# Mutations in a minibinder against a peptidase M15C domain-containing protein

The starting design is a 70-residue helical minibinder that rests its third and fourth helices against the target, a peptidase M15C domain-containing protein from Hymenobacter. All structures and outcomes here come from computational prediction, and real binding may differ.

Target sequence: MPAERAPPVLSAPQKMLQAARLAQAVPALAAGYVRALGRWQGDPVLRLVGRPIITECYRSAKRQDELYAQGRTAPGPIVTYKRGGESNHNVLPSVALDVAFLLPSGEVSWSGLLLSKFARLVKAADARVHWGGDWPGFKDRPHFELVR

Starting binder sequence: MDIEDFFEAFEEYGPDGLAAIIEKFGDSFDAEAVEKVALLYVENADDLSDEDQEKVRTLLTRLAKEVFDN

Predicted structure:
């Protein structure tokens, strides 16, 4: 048990999982994420409130169809308007990745505020990366994708 | 640390008072207090002038060093 509180730090297994997920992304998207992560972790204030993590990168077309069924033929909220094969997550290497935050408490958060702050860094790192929170219709705030 | 006193003052003076309140209470902050106040700043930063943002960021950076690095 930690004797004192510290800014969020990944364990070795968590670092390995992050590396594995990052490796699923096309190189330009991975590089943009890494540059943005470096800027977040180098910020003496932002690093205190949470640490960006990748929650998903590649997702199979079958898994996409299962997500599409939520709120339609399966219970749960509607979480996507894309069927299997229609999502930028559905190719390998993936053109999309999803982000959340490891908080100082150890919990994982999908805070829209933190995601919007990180999105500013990602777009500054590579303008070809688009954020699902900017979409005019159904917003997907965890989502980042490489356009073109 | 009276993090409760900090938040009580914040309720009264709002984001514009943030730097002054941190200066008043900050020397008593433990690590958890610094993290909570940093989050409060991040939540309100877009409402602050560039000058006030720099002032609060400087204060938080110093306090974080005192708590985490020392």
């Amino acid at each position: 048990m930690p004797a004192e509180r510290a800014p969020p730090v990944l364990s070795a297994p968590q670092k390995m999982l992050q590396a594995a997920r990052l490796a699923q992304a096309v190189p330009a998207l991975a590089a943009g994420y890494v540059r943005a992560l470096g800027r977040w972790q180098g910020d003496p204030v932002l690093r205190l409130v949470g640490r960006p993590i990748i929650t998903e990168c590649y997702r199979s077309a079958k898994r996409q169809d299962e997500l599409y069924a939520q709120g339609r033929t399966a219970p749960g909220p509607i979480v996507t308007y894309k069927r299997g094969g229609e999502s930028n997550h559905n190719v390998l290497p993936s053109v999309a990745l999803d982000v959340a935050f490891l908080l100082p408490s150890g919990e994982v958060s999908w805070s829209g505020l933190l995601l919007s702050k990180f999105a500013r860094l990602v777009k500054a790192a590579d303008a070809r990366v688009h954020w699902g929170g900017d979409w005019p219709g159904f917003k997907d705030r965890p989502h980042f994708e490489l356009v073109r | 640390m009276d993090i409760e006193d900090f938040f009580e003052a914040f309720e009264e003076y709002g984001p514009d008072g943030l730097a002054a309140i941190i200066e008043k209470f900050g020397d008593s902050f433990d690590a958890e207090a610094v993290e909570k106040v940093a989050l409060l700043y991040v939540e309100n930063a877009d409402d602050l002038s560039d000058e006030d943002q720099e002032k609060v960021r400087t204060l938080l950076t110093r306090l974080a060093k005192e708590v985490f690095d020392n």

On binder helix 3, Ala38, Leu39, Tyr41 and Val42 cover a hydrophobic patch formed by target Val45, Leu46, Leu48 and Val49. Binder Glu35 pairs with target Arg5, and binder Asp46 with target Lys117 and Arg120. On helix 4, Arg57 forms a salt bridge with target Asp43, while Phe68 lies against target Leu48 and the N-terminal loop.

Each trial mutates the baseline, the best design so far.

## 1. A45E

The A45E mutation greatly improves predicted binding. Binder Ala45, on helix 3, has no stable contact with the target, whereas the longer, negatively charged glutamate lies against target Lys117 and forms a salt bridge with it. This charge pairing probably accounts for the gain. Glu45 is carried forward.

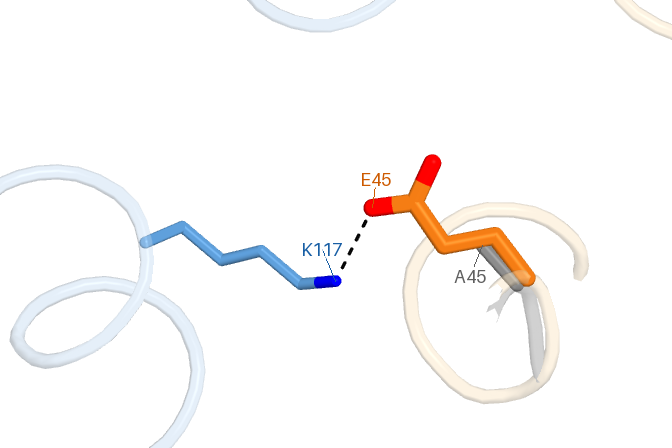
A45E beside target Lys117, with the old side chain gray, the new one orange and target residues blue. Each close-up shows one of several predicted models, with close polar atoms joined by dashes; the text follows the consensus of the predictions, so the two can differ.

## 2. L39M

With L39M, predicted binding is essentially unchanged. Binder Leu39 touches target Val49, and the flexible methionine keeps that contact while also reaching target Leu114. Either hydrophobic side chain appears sufficient, and Leu39 stays.

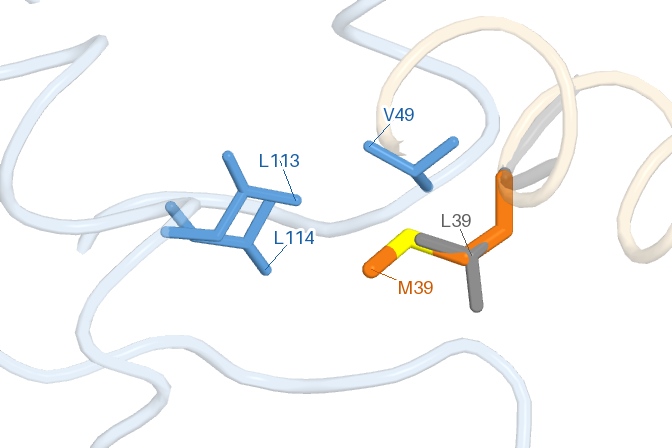
L39M with target Val49, Leu113 and Leu114.

## 3. F68Y

F68Y makes no appreciable difference to predicted binding. Binder Phe68 contacts target Arg5, Ala6, Pro7 and Leu48, of which tyrosine retains Arg5 and Leu48. Keeping an aromatic ring may matter more than its exact set of neighbors. The baseline keeps Phe68.

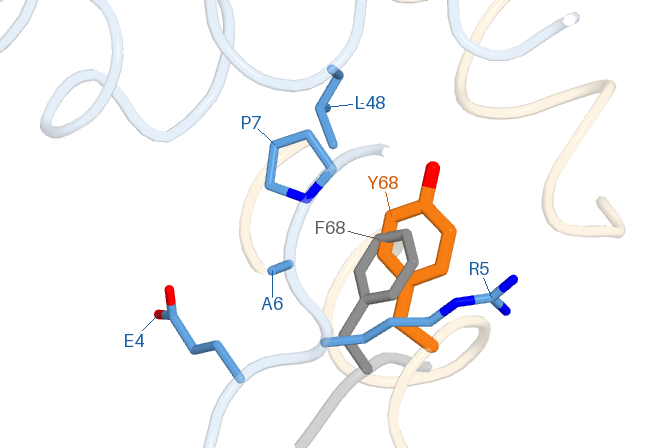
F68Y with target Glu4 through Pro7 and Leu48.

## 4. E35V

Predicted binding is reduced by E35V. In this baseline, binder Glu35 simply rests against target Pro104, and valine does the same, so the contacts do not explain the decline. Valine's β-branched side chain may be less suited to this spot near the start of helix 3. The mutation is dropped.

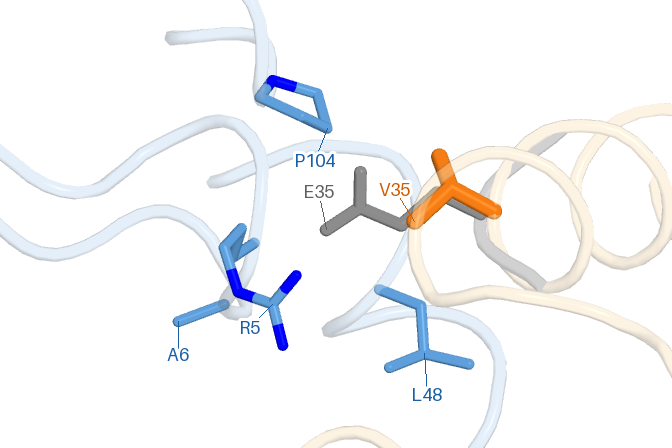
E35V with target Arg5, Ala6, Leu48 and Pro104.

## 5. E45L

E45L sharply reduces predicted binding. Leucine cannot reproduce the salt bridge from binder Glu45 to target Lys117, and the model no longer places the binder with confidence. Since alanine and leucine both fare much worse than glutamate, charge seems more important here than bulk. Glu45 remains.

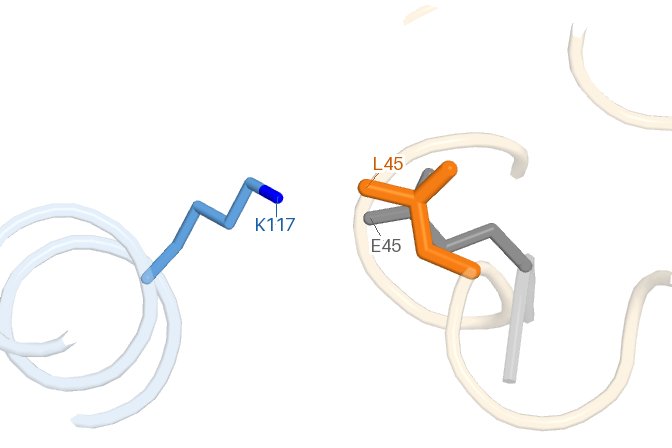
E45L beside target Lys117.

## 6. A38K

Under A38K, predicted binding is greatly reduced. Binder Ala38 sits against target Leu48, and with lysine no reliable complex emerges. A long, charged side chain probably cannot be accommodated where a methyl group meets the hydrophobic patch. Ala38 is kept.

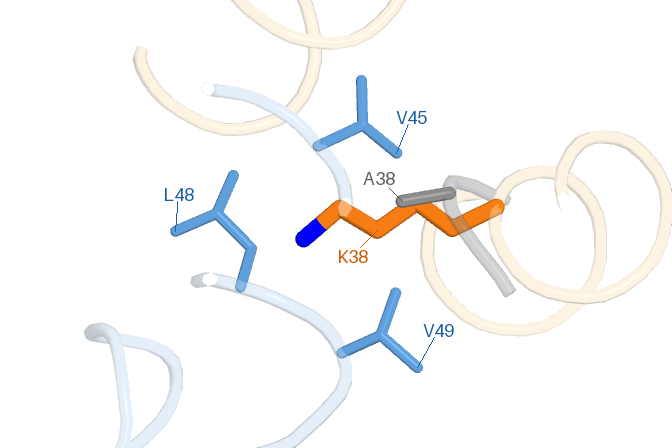
A38K with target Val45, Leu48 and Val49.

## 7. E43Q

E43Q leaves predicted binding about the same. Binder Glu43 leans on target Leu113, as does the similarly shaped but neutral glutamine. The negative charge appears dispensable beside this nonpolar partner, and the baseline is not replaced.

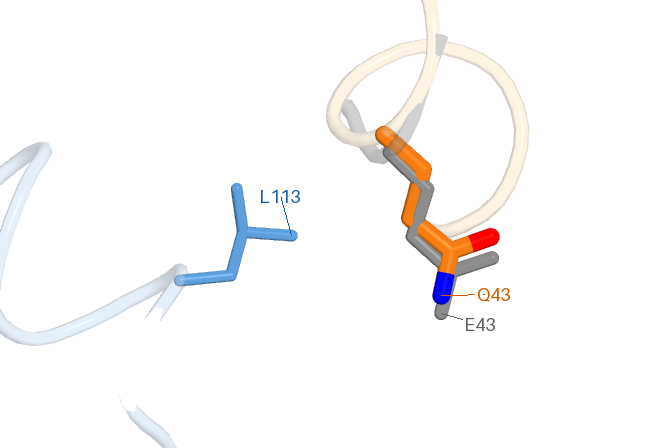
E43Q beside target Leu113.

## 8. L39S

The L39S mutation reduces predicted binding. Small, polar serine only grazes target Val49, which leucine and methionine both cover. Binder position 39 therefore seems to need a sizeable hydrophobic side chain, and Leu39 is retained.

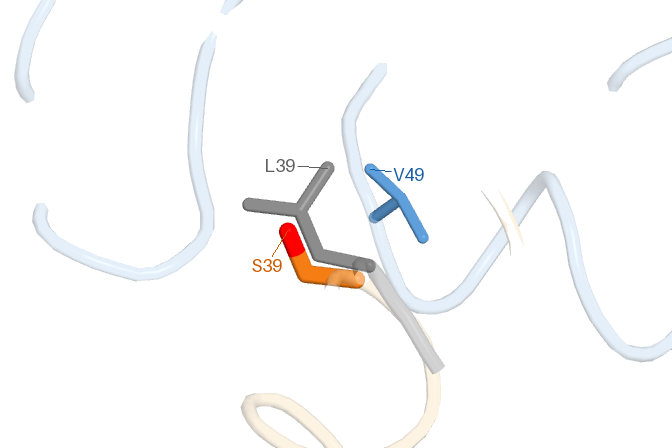
L39S beside target Val49.

## 9. E35P

Predicted binding is improved by E35P. Proline keeps the contact that glutamate makes with target Pro104. Elsewhere, binder Lys65 now touches target Met1 and Ala3 and hydrogen-bonds to the Met1 backbone, while binder Phe68 loses contact with target Leu48.

Valine also removes the charge here but fares worse than glutamate, so the benefit probably reflects something particular to proline. Its rigid ring, often tolerated near the start of a helix, may subtly adjust how the binder sits. Pro35 joins Glu45 in the baseline.

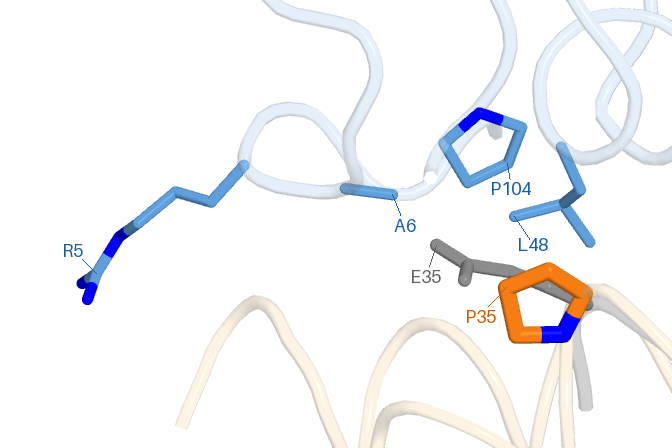
E35P with target Arg5, Ala6, Leu48 and Pro104.

## 10. Y41L

Y41L greatly reduces predicted binding. Binder Tyr41 lies against target Val45, and with leucine the binder's placement becomes uncertain. Hydrophobicity alone appears insufficient, perhaps because the broad ring covers Val45 better or supports the binder's own fold. Tyr41 stays.

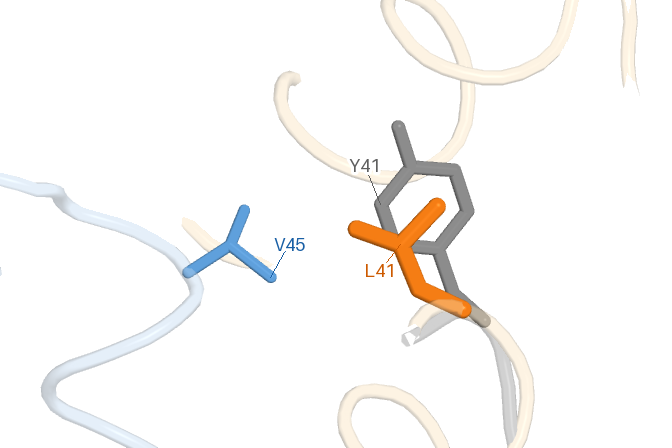
Y41L, overlaid on the baseline's pose, beside target Val45.

## 11. E43A

After E43A, predicted binding is effectively unchanged. Alanine keeps little of glutamate's contact with target Leu113, while binder Asp46 regains the salt bridges to target Lys117 and Arg120 seen in the starting design. These changes may offset each other, or both may be minor. Glu43 remains.

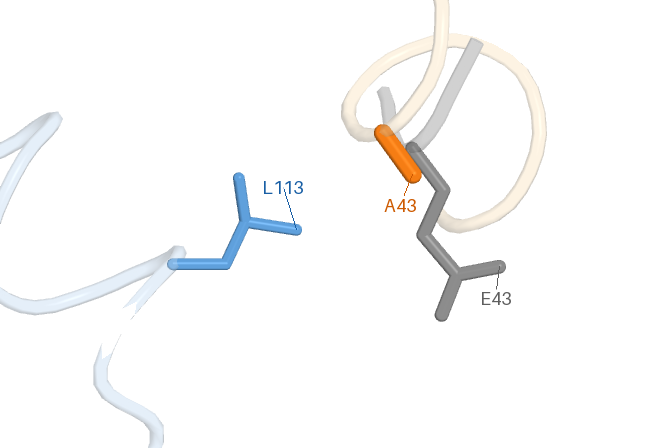
E43A beside target Leu113.

## 12. E43R

E43R has no clear effect on predicted binding. Arginine rests on target Leu113 as glutamate does, despite its opposite charge. Acidic, neutral, small and basic residues all perform similarly, suggesting that binder position 43 contributes little. The baseline stands.

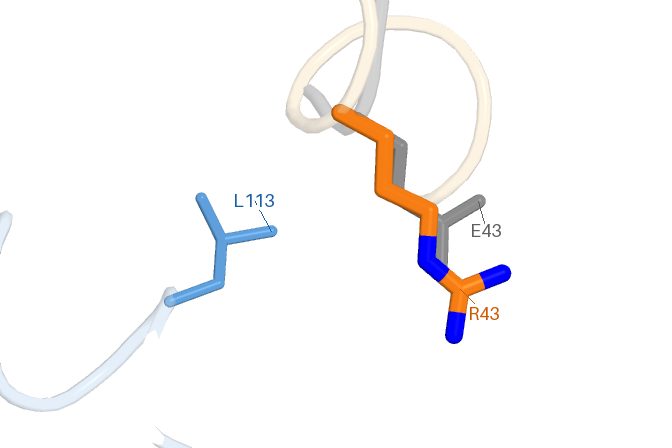
E43R beside target Leu113.

## 13. A38K

Repeated on the baseline that carries Pro35, A38K again greatly reduces predicted binding. Replacing the alanine that touches target Leu48 leaves no dependable binding arrangement, supporting the inference that this site excludes a large, charged residue. Ala38 is retained.

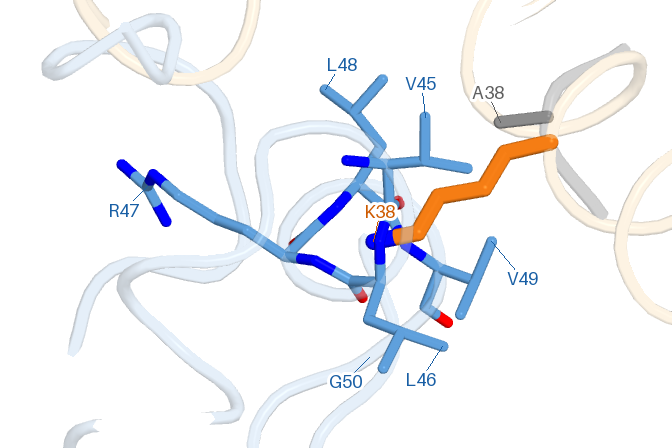
A38K, overlaid on the baseline's pose, with target Val45 through Gly50.

## 14. D69E

With D69E, predicted binding is reduced. Binder Asp69, on helix 4, touches target Ala3 and hydrogen-bonds to the backbone of target Glu4 and Arg5. Glutamate makes no lasting contact, and binder Lys65 also loses its hold on target Met1 and Ala3. The charge is the same, so the extra methylene probably puts the carboxylate out of register with the backbone. Asp69 stays.

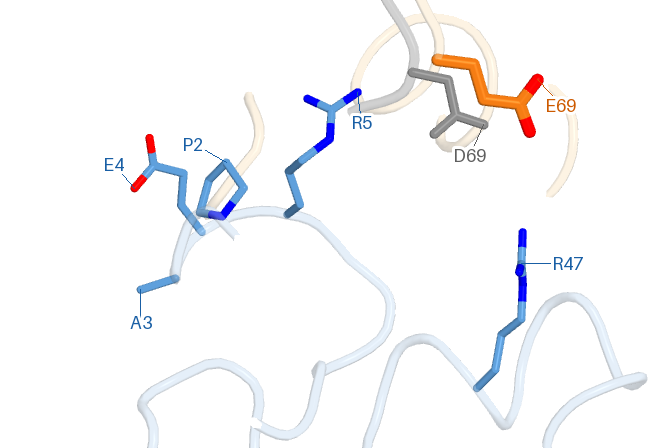
D69E with target Pro2 through Arg5 and Arg47.

## 15. V42P

V42P causes a large reduction in predicted binding. Binder Val42 contacts target Leu46 and Lys117, but the proline variant cannot be positioned reliably. Unlike position 35, this site lies well inside helix 3, where proline's lack of a backbone NH probably disrupts the helix as well as altering the packing. The mutation is discarded.

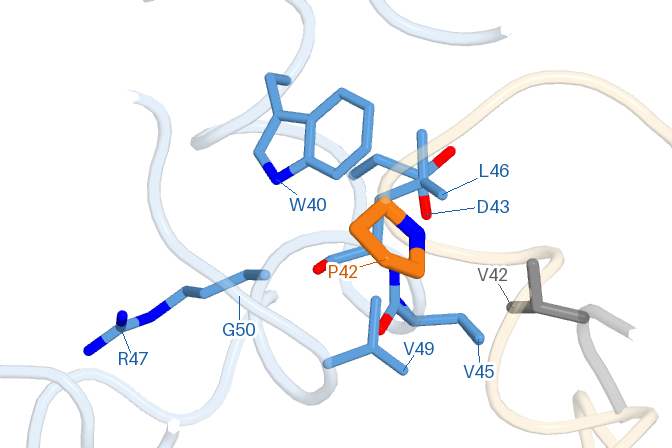
V42P, overlaid on the baseline's pose, with target residues including Val45, Leu46 and Val49.

## 16. F68L

F68L reduces predicted binding. Binder Phe68 spans target Arg5, Ala6 and Pro7, whereas leucine reaches only Ala6. Binder Pro35 shifts from target Pro104 to Ala6, binder Lys65 loses target Met1, and binder Glu32 comes close to the like-charged target Glu4. Given that tyrosine is tolerated in trial 3, an aromatic ring may help hold this loop in place. Phe68 is kept.

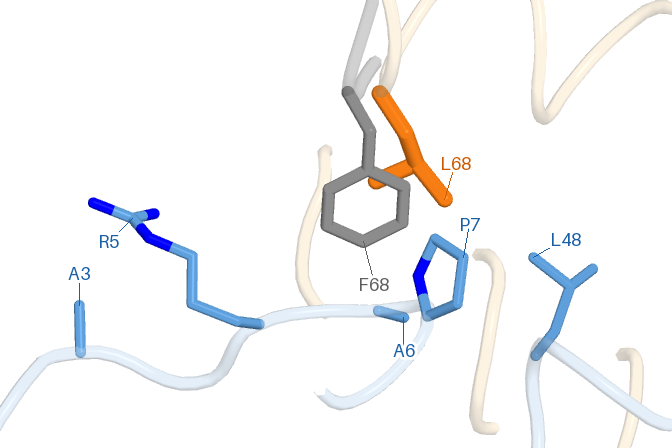
F68L with target Ala3, Arg5, Ala6, Pro7 and Leu48.

## 17. K65L

Predicted binding is practically unchanged by K65L. Leucine keeps the contact with target Ala3 but gives up lysine's packing and backbone hydrogen bond with target Met1. The Met1 interaction thus seems to add little, and is unlikely by itself to explain the effect of E35P. Lys65 remains.

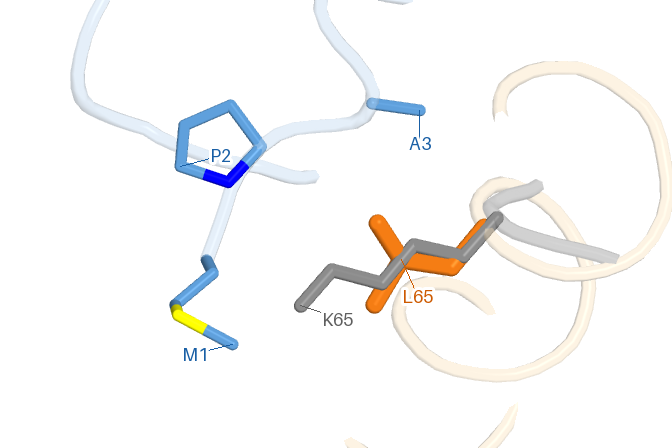
K65L with target Met1, Pro2 and Ala3.

## The final design and what the target favors

The best design overall carries A45E and E35P. Its predicted binding is greatly improved over the start, and its interface is modelled with confidence.

Final binder sequence: MDIEDFFEAFEEYGPDGLAAIIEKFGDSFDAEAVPKVALLYVENEDDLSDEDQEKVRTLLTRLAKEVFDN

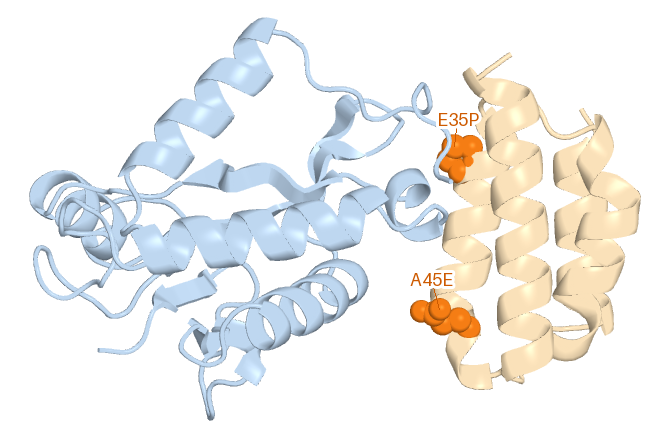
The final complex, with the target pale blue, the binder pale orange and side chains that differ from the start shown as orange spheres.

The predictions favor a helix fitted closely to the target's hydrophobic patch. On the binder, this means a small Ala38 against target Leu48, leucine or methionine at 39 against Val49, Tyr41 against Val45, and Val42 against Leu46. Beside the patch, glutamate at binder position 45 pairs with target Lys117, and proline is the preferred residue tried at 35, next to target Pro104.

The target's N-terminal loop favors an aromatic ring at binder position 68 and the short carboxylate of Asp69. Binder Arg57, Leu60, Thr61 and Ala64 also contact the target but are untested, while positions 43 and 65 tolerate the substitutions tried.

The predictions argue against valine at binder position 35, lysine at 38, serine at 39, a mid-helix proline at 42, and leucine in place of the ring at 41 or 68. They also disfavor removing the charge at 45 or lengthening the side chain at 69.